Side-chain changes in a minibinder against an Acetoanaerobium transaminase

The binder covers a patch of helices, loops and short stretches of strand on TDP-4-oxo-6-deoxy-D-glucose transaminase from Acetoanaerobium. Lysines, arginines and acidic residues share this surface with prolines, leucines and isoleucines. All structures and outcomes described here come from a model's predictions, and none is an experimental measurement.

Target sequence: MEIPFHKEYHFEQELEYVKDAFDIGVTASDGKYTSKAKALLKDKFGFQEVYMTTSATHALEMAALILDFKQGDEVILASFNFPSAANCIVLRGATPVFVDLDPKTMNISPKEIEKNISSKTKAIIVMHYAGIACDMDKIMEISKKYKLPVIEDAAQALGSKFYDKNLGSMGDMACISFHSTKNVIAGEAGCLIINRKDKEWLKKAEIIRQKGTNRQDLINGKVSKYEWVDQGSSYCPSEILMAVLCSQLENFDRINSNRKKLAGVYLERLNKKKYKNYFRPMILPEYANSNNHIFYIITKNKIIRDELQIFLKKHNIGSAFHFIPLHNSIMGKKYGFDCNKLKYTDNLSQRLLRLPLYNSISEKEINYVCDYIDNFVGEQIL

Starting minibinder, 64 residues: MIEAWLMDKDGLVLYKVDLTEEELEEIRELYESWSEDFKDYDDKTPYIFYVELNGRFLEVRVKK

The two are predicted to dock like this:
Amino acid sequence: MEIPFHKEYHFEQELEYVKDAFDIGVTASDGKYTSKAKALLKDKFGFQEVYMTTSATHALEMAALILDFKQGDEVILASFNFPSAANCIVLRGATPVFVDLDPKTMNISPKEIEKNISSKTKAIIVMHYAGIACDMDKIMEISKKYKLPVIEDAAQALGSKFYDKNLGSMGDMACISFHSTKNVIAGEAGCLIINRKDKEWLKKAEIIRQKGTNRQDLINGKVSKYEWVDQGSSYCPSEILMAVLCSQLENFDRINSNRKKLAGVYLERLNKKKYKNYFRPMILPEYANSNNHIFYIITKNKIIRDELQIFLKKHNIGSAFHFIPLHNSIMGKKYGFDCNKLKYTDNLSQRLLRLPLYNSISEKEINYVCDYIDNFVGEQIL
Amino acid sequence: MIEAWLMDKDGLVLYKVDLTEEELEEIRELYESWSEDFKDYDDKTPYIFYVELNGRFLEVRVKK
């Protein structure tokens, strides 16, 4: 049996919507399917203003441009993170300030955010790792106390909640990814969410997304000529990918409930006393309602993590560690960000192993993965 | 400080259950194993984990 780490799943309806986009004859951006995708996201998840983008990476770049990050500014984020979160800061000439984790969730620690706020702090970026909510009550309390905008990096987190509130709906801005590795996919797509009714932010979002032009004002009759008016890029996704996304979004409840069931098989199989000297699975704070994007374990040490990954690979089972912490990466060291040890980040990142979890994996395949994990634990005598 | 709830096969929390002394001991051993990673982190947020014990799939809540 061969079990890859990840596999895309597509609905036949996707082809119907793509054919409709071709029949309409508008395949570039901002047509019927972009409008439909925005409406589905707003209706299903309660997002305020939604701007479809070519990726979550590009949504973060838009947020950095809207907030006008520049040299001398600092932006707080966890070091256990995808590079895009740091890149949106450094591309603007601003400085990332890496802080440590809550060791239970692998999410940014609110206490460490507050300890690292300075007069230079411009924003806070909080990533919801694995689809598990950050402590948004504490984070937004800090935001109010220090008057700092919060960006939710919800790239992994569509449909996850903090209590009853959808992730991406609480920060001043947020991003979602629809990359082929996510729960809901469109190859390469994302969105920026702006939850604050700030006229300047909404205006800048329109301009920045459209190559720095006044296109939306021209369409609305507010200006007479198409013109370059500000910074921006080609951040608008194709109608073809938006057609794919609309089909995925219409199937969100099916995707979400299936992933919950599949993650439950891992939880039932792997949360047992016999594994205590080898690994523990992920845990959830009471406020988190996960979309089950990732199932991971934390091994007792790095050696076990690496040996288990090799063992699973020998049996045609894909697994993966995750982020090399940004402060310890080549780029992090080049910028001089490696000067402090982040205790939980440094320790836990080396001990994390992601197990295969995707929309089309079967319970039988998950049980096969768990059977080989059992063999690894018992392999002292084979 | 340890409470447990029975779950069905679809992940629905059904009702709170009493645990035997053996089951409490097993959950405590898991908690002790896990808490090594965060024993020095001062946070009182209750957390949840899931365990299969004696044919029952349980949601377990641990409070500090």

Each round compares a variant with its parent, the best design up to that point.

What's the binding verdict on W34Y? Favorable: stronger binding is predicted. In the binder's helix, Trp34 lies against the target's Asn271, Arg280, Pro281 and Ile283. Tyr34 gives up Ile283 but stays against Arg280 and Pro281 and forms a hydrogen bond to Asn271. Elsewhere, binder residues Glu26, Asp40 and Tyr47 lose interactions with target lysines. A smaller aromatic ring with a hydroxyl may suit this partly polar spot well enough to outweigh those losses. The mutation is carried forward.

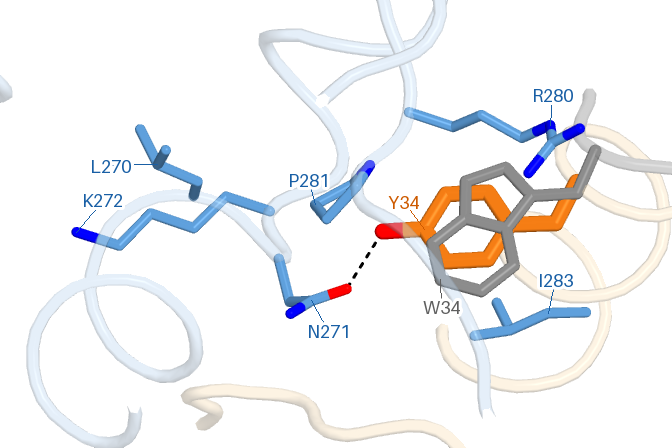
W34Y beside target Asn271, Arg280 and Pro281, with the old side chain gray, the new one orange and target residues blue. In every panel, a dashed line is a polar contact in that particular model; the discussion ignores those that don't recur across predictions.

Is D42L predicted to make this a better binder? No, a far worse one. The binder's loop residue Asp42 makes a backbone hydrogen bond to target Lys111, and with leucine there the binder cannot be placed reliably. A backbone contact alone does not explain this, though aspartate may help shape the loop. The parent stays.

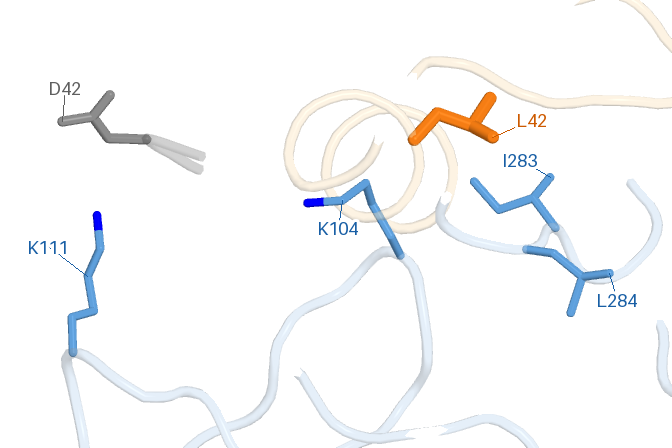
D42L overlaid on the parent's pose, near target Lys104 and Lys111.

Which way does binding move with Y47V? Upward: modelled binding improves. On the binder's third strand, Tyr47 touches target Ile283, whereas Val47 touches both Ile283 and Lys104. Binder Thr45 also gains contact with target Pro285. Valine is compact and favors strands, so it may let this segment settle more snugly. The variant becomes the parent.

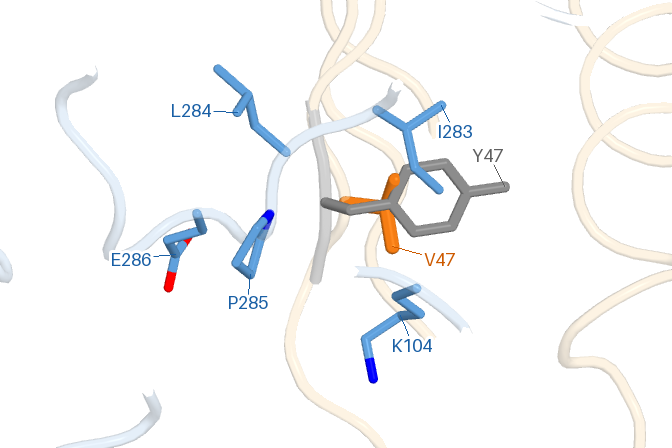
Y47V with target Lys104, Ile283 and Pro285.

What's the verdict on Y34R? Strongly unfavorable: much weaker binding is expected. Binder Tyr34 hydrogen-bonds to target Asn271 and rests against it, Arg280 and Pro281, but the arginine variant has no dependable bound arrangement. Removing the ring and bringing a positive charge near target Arg280 are both plausible causes. Tyr34 is retained.

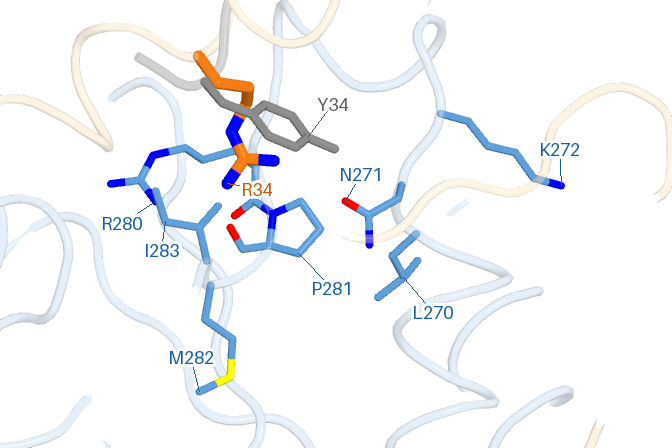
Y34R overlaid on the parent's pose, among target Asn271, Arg280 and Pro281.

Does K64R improve the binder? No, its predicted binding is about the same. Neither lysine nor arginine makes lasting contact with the target from the binder's last position, and the charge is conserved. Binder Glu29 stops resting against target Lys273, at no evident cost. The mutation is not kept.

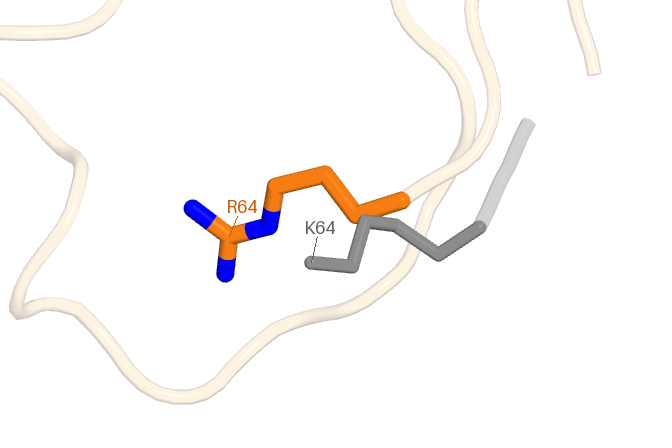
K64R, with no target residue near enough to be drawn.

In which direction does Y41V shift binding? Downward: computed binding deteriorates. From a binder loop, Tyr41 spreads across target Asp102, Pro103, Ser109 and Tyr344 and hydrogen-bonds to Ser109. Valine reaches only Pro103 and Tyr344. The lost reach and hydroxyl probably outweigh the contacts gained by binder Leu30 and Tyr50. The parent keeps its tyrosine.

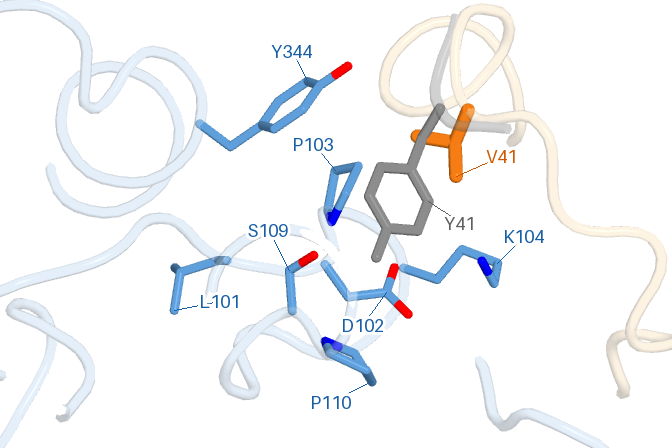
Y41V with target Asp102, Pro103, Ser109 and Tyr344.

How does the verdict fall on D37T? Very unfavorable: predicted binding is far weaker. Asp37, in the binder's helix, forms salt bridges with target Arg280 and Arg351 and also touches Leu348. Threonine keeps the Leu348 contact and hydrogen-bonds to Arg351, but a neutral side chain cannot replace either salt bridge. Other contacts shift too, yet the missing charge is the likeliest cause. Asp37 remains.

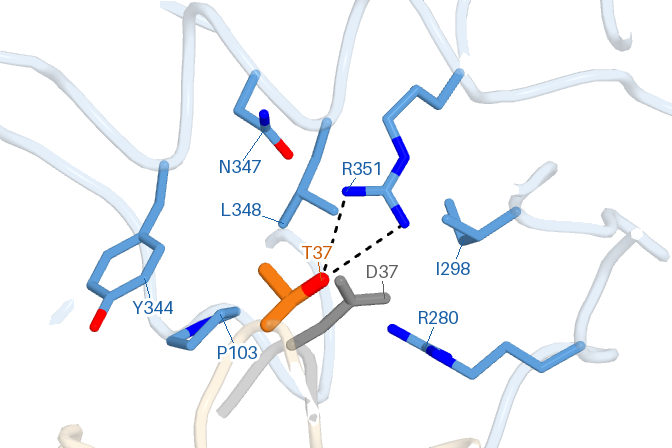
D37T with target Arg280, Leu348 and Arg351.

Should V51N be expected to give a better binder? No, a much worse one. Val51, on the binder's third strand, only grazes target Asn271, yet the asparagine variant yields no trustworthy complex. So slight a contact does not account for the result. Valine may instead support the binder's own fold, since asparagine is polar and less suited to strands. The mutation is dropped.

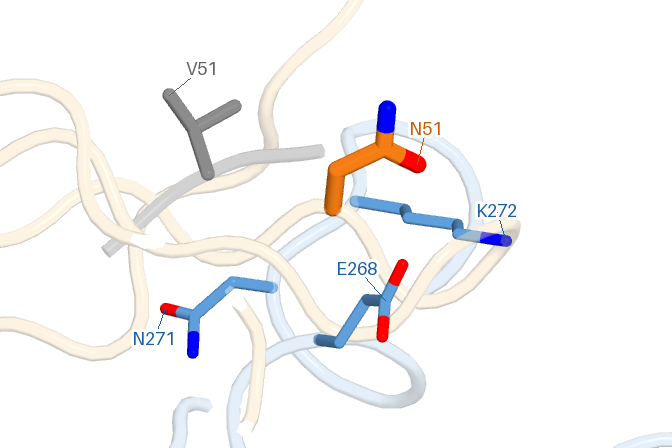
V51N overlaid on the parent's pose, near target Glu268, Asn271 and Lys272.

Where does D37Y take binding? Sharply downward, according to the prediction. The parent's Asp37 pairs with target Arg280 and Arg351, while the tyrosine variant finds no convincing position on the target. Like threonine, tyrosine removes the negative charge, and its bulk may also crowd the site. The parent is unchanged.

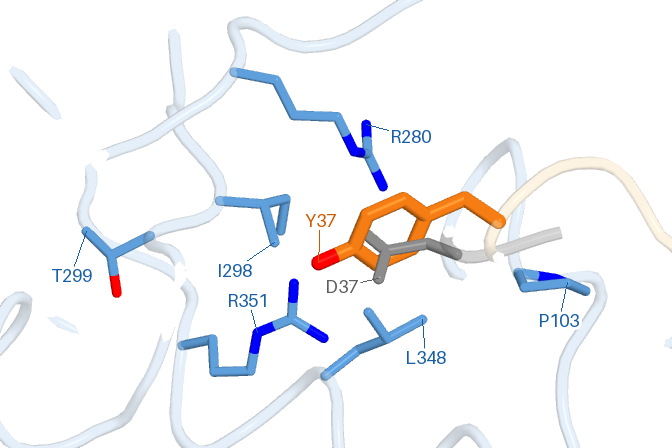
D37Y overlaid on the parent's pose, beside target Arg280, Leu348 and Arg351.

What's the binding verdict on I48M? Indifferent: no real change is predicted. Binder Ile48 shares a backbone-to-backbone hydrogen bond with target Leu284 and leans on Glu286. Methionine preserves both interactions and adds packing against Leu284. The main-chain bond, available to either residue, may be what matters most here. Ile48 stays.

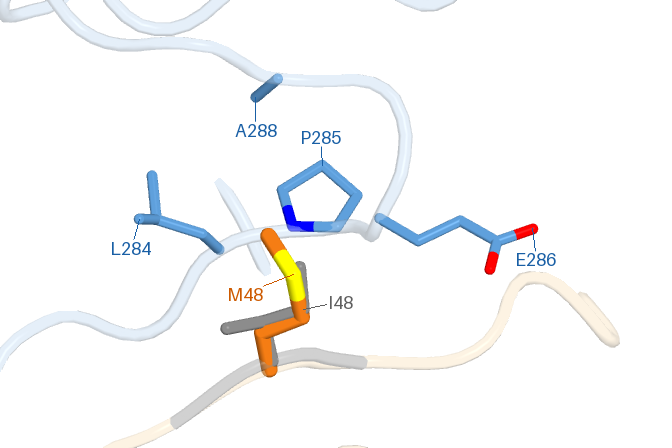
I48M alongside target Leu284, Pro285 and Glu286.

Does E26V make for a better binder? Yes, in the prediction it does. Glu26, in the binder's helix, scarcely reaches target Lys273. Val26 sits against that lysine, and binder Leu30, a helical turn away, gains contact with target Lys272 and Lys273. Lysine has a long hydrocarbon stem beneath its charged tip, so nonpolar packing may be worth more here than a poorly placed opposite charge. The mutation joins the parent.

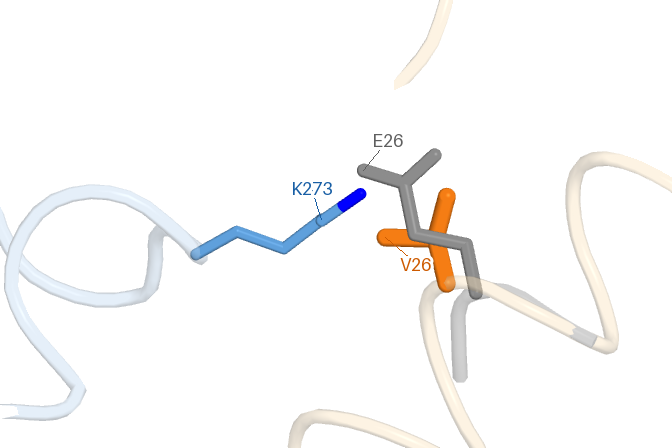
E26V next to target Lys273.

Which direction does binding take with E52I? Downward: it is modelled as weaker. Glu52, on the binder's third strand, touches target Glu268 and forms a salt bridge with Lys272. Isoleucine retains only the Glu268 contact. Binder Val26 and Phe57 also lose touch with target Lys273 and Gly264, respectively. Unlike the glutamate replaced at binder position 26, this one has a charge partner, which probably explains the cost. Glu52 is kept.

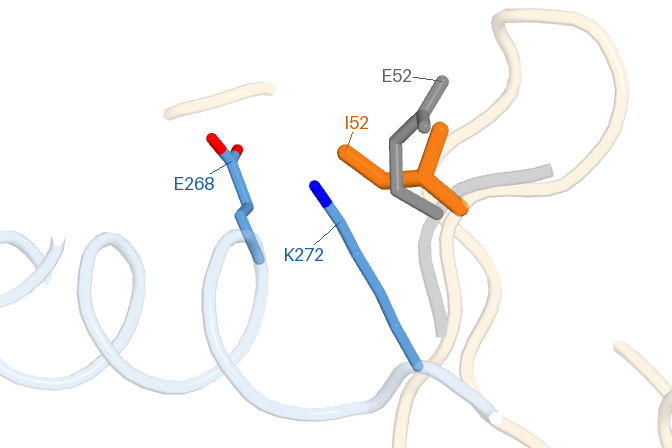
E52I with target Glu268 and Lys272.

What's the verdict on V51T? Unfavorable: weaker binding is predicted. Where binder Val51 just brushes target Asn271, threonine presses against it and hydrogen-bonds to its backbone. Binder Ser33 and Tyr34 also gain contacts, although Val26 loses target Lys273. These changes do not readily explain the decline. Both polar replacements at position 51 fare worse, which suggests that the binder's fold needs a nonpolar residue there, with threonine's valine-like shape perhaps softening the damage. The parent stands.

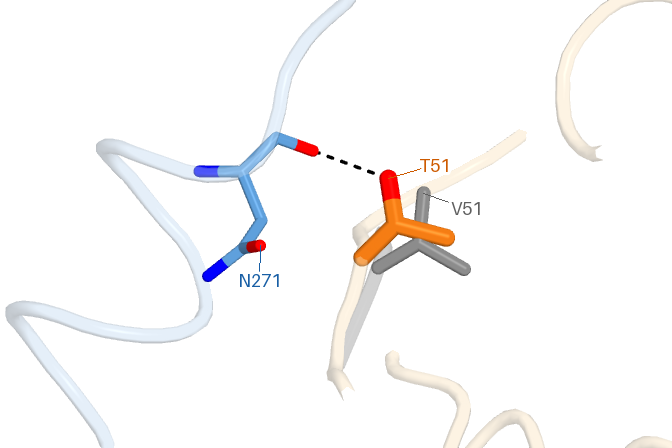
V51T beside target Asn271.

The best design overall carries E26V+W34Y+Y47V. It is predicted to bind far better than the starting design, and its interface is modelled with confidence.

Final sequence: MIEAWLMDKDGLVLYKVDLTEEELEVIRELYESYSEDFKDYDDKTPVIFYVELNGRFLEVRVKK

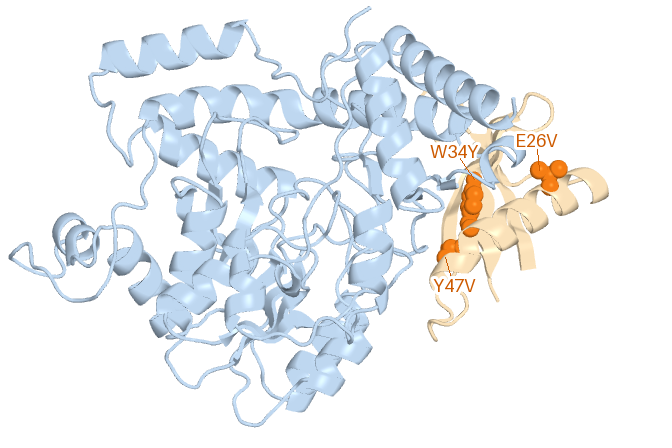
The whole final complex, with the target pale blue, the binder pale orange and the side chains of E26V+W34Y+Y47V as orange spheres.

For this target, the predictions favor acidic binder residues where they form salt bridges: above all Asp37, against target Arg280 and Arg351, and also Glu52, against target Lys272. They favor tyrosine at binder positions 34 and 41, combining ring packing with hydrogen bonds to target Asn271 and Ser109, respectively. Compact, nonpolar valine is preferred at binder position 26 by target Lys273, at 47 by target Lys104 and Ile283, and at 51, where its role may be structural. Binder position 48 pairs through its backbone with either isoleucine or methionine, and position 64 accepts lysine or arginine. The predictions argue against removing the charge at binder positions 37 or 52, placing arginine at 34, shrinking Tyr41 to valine, swapping Asp42 for leucine, or making position 51 polar.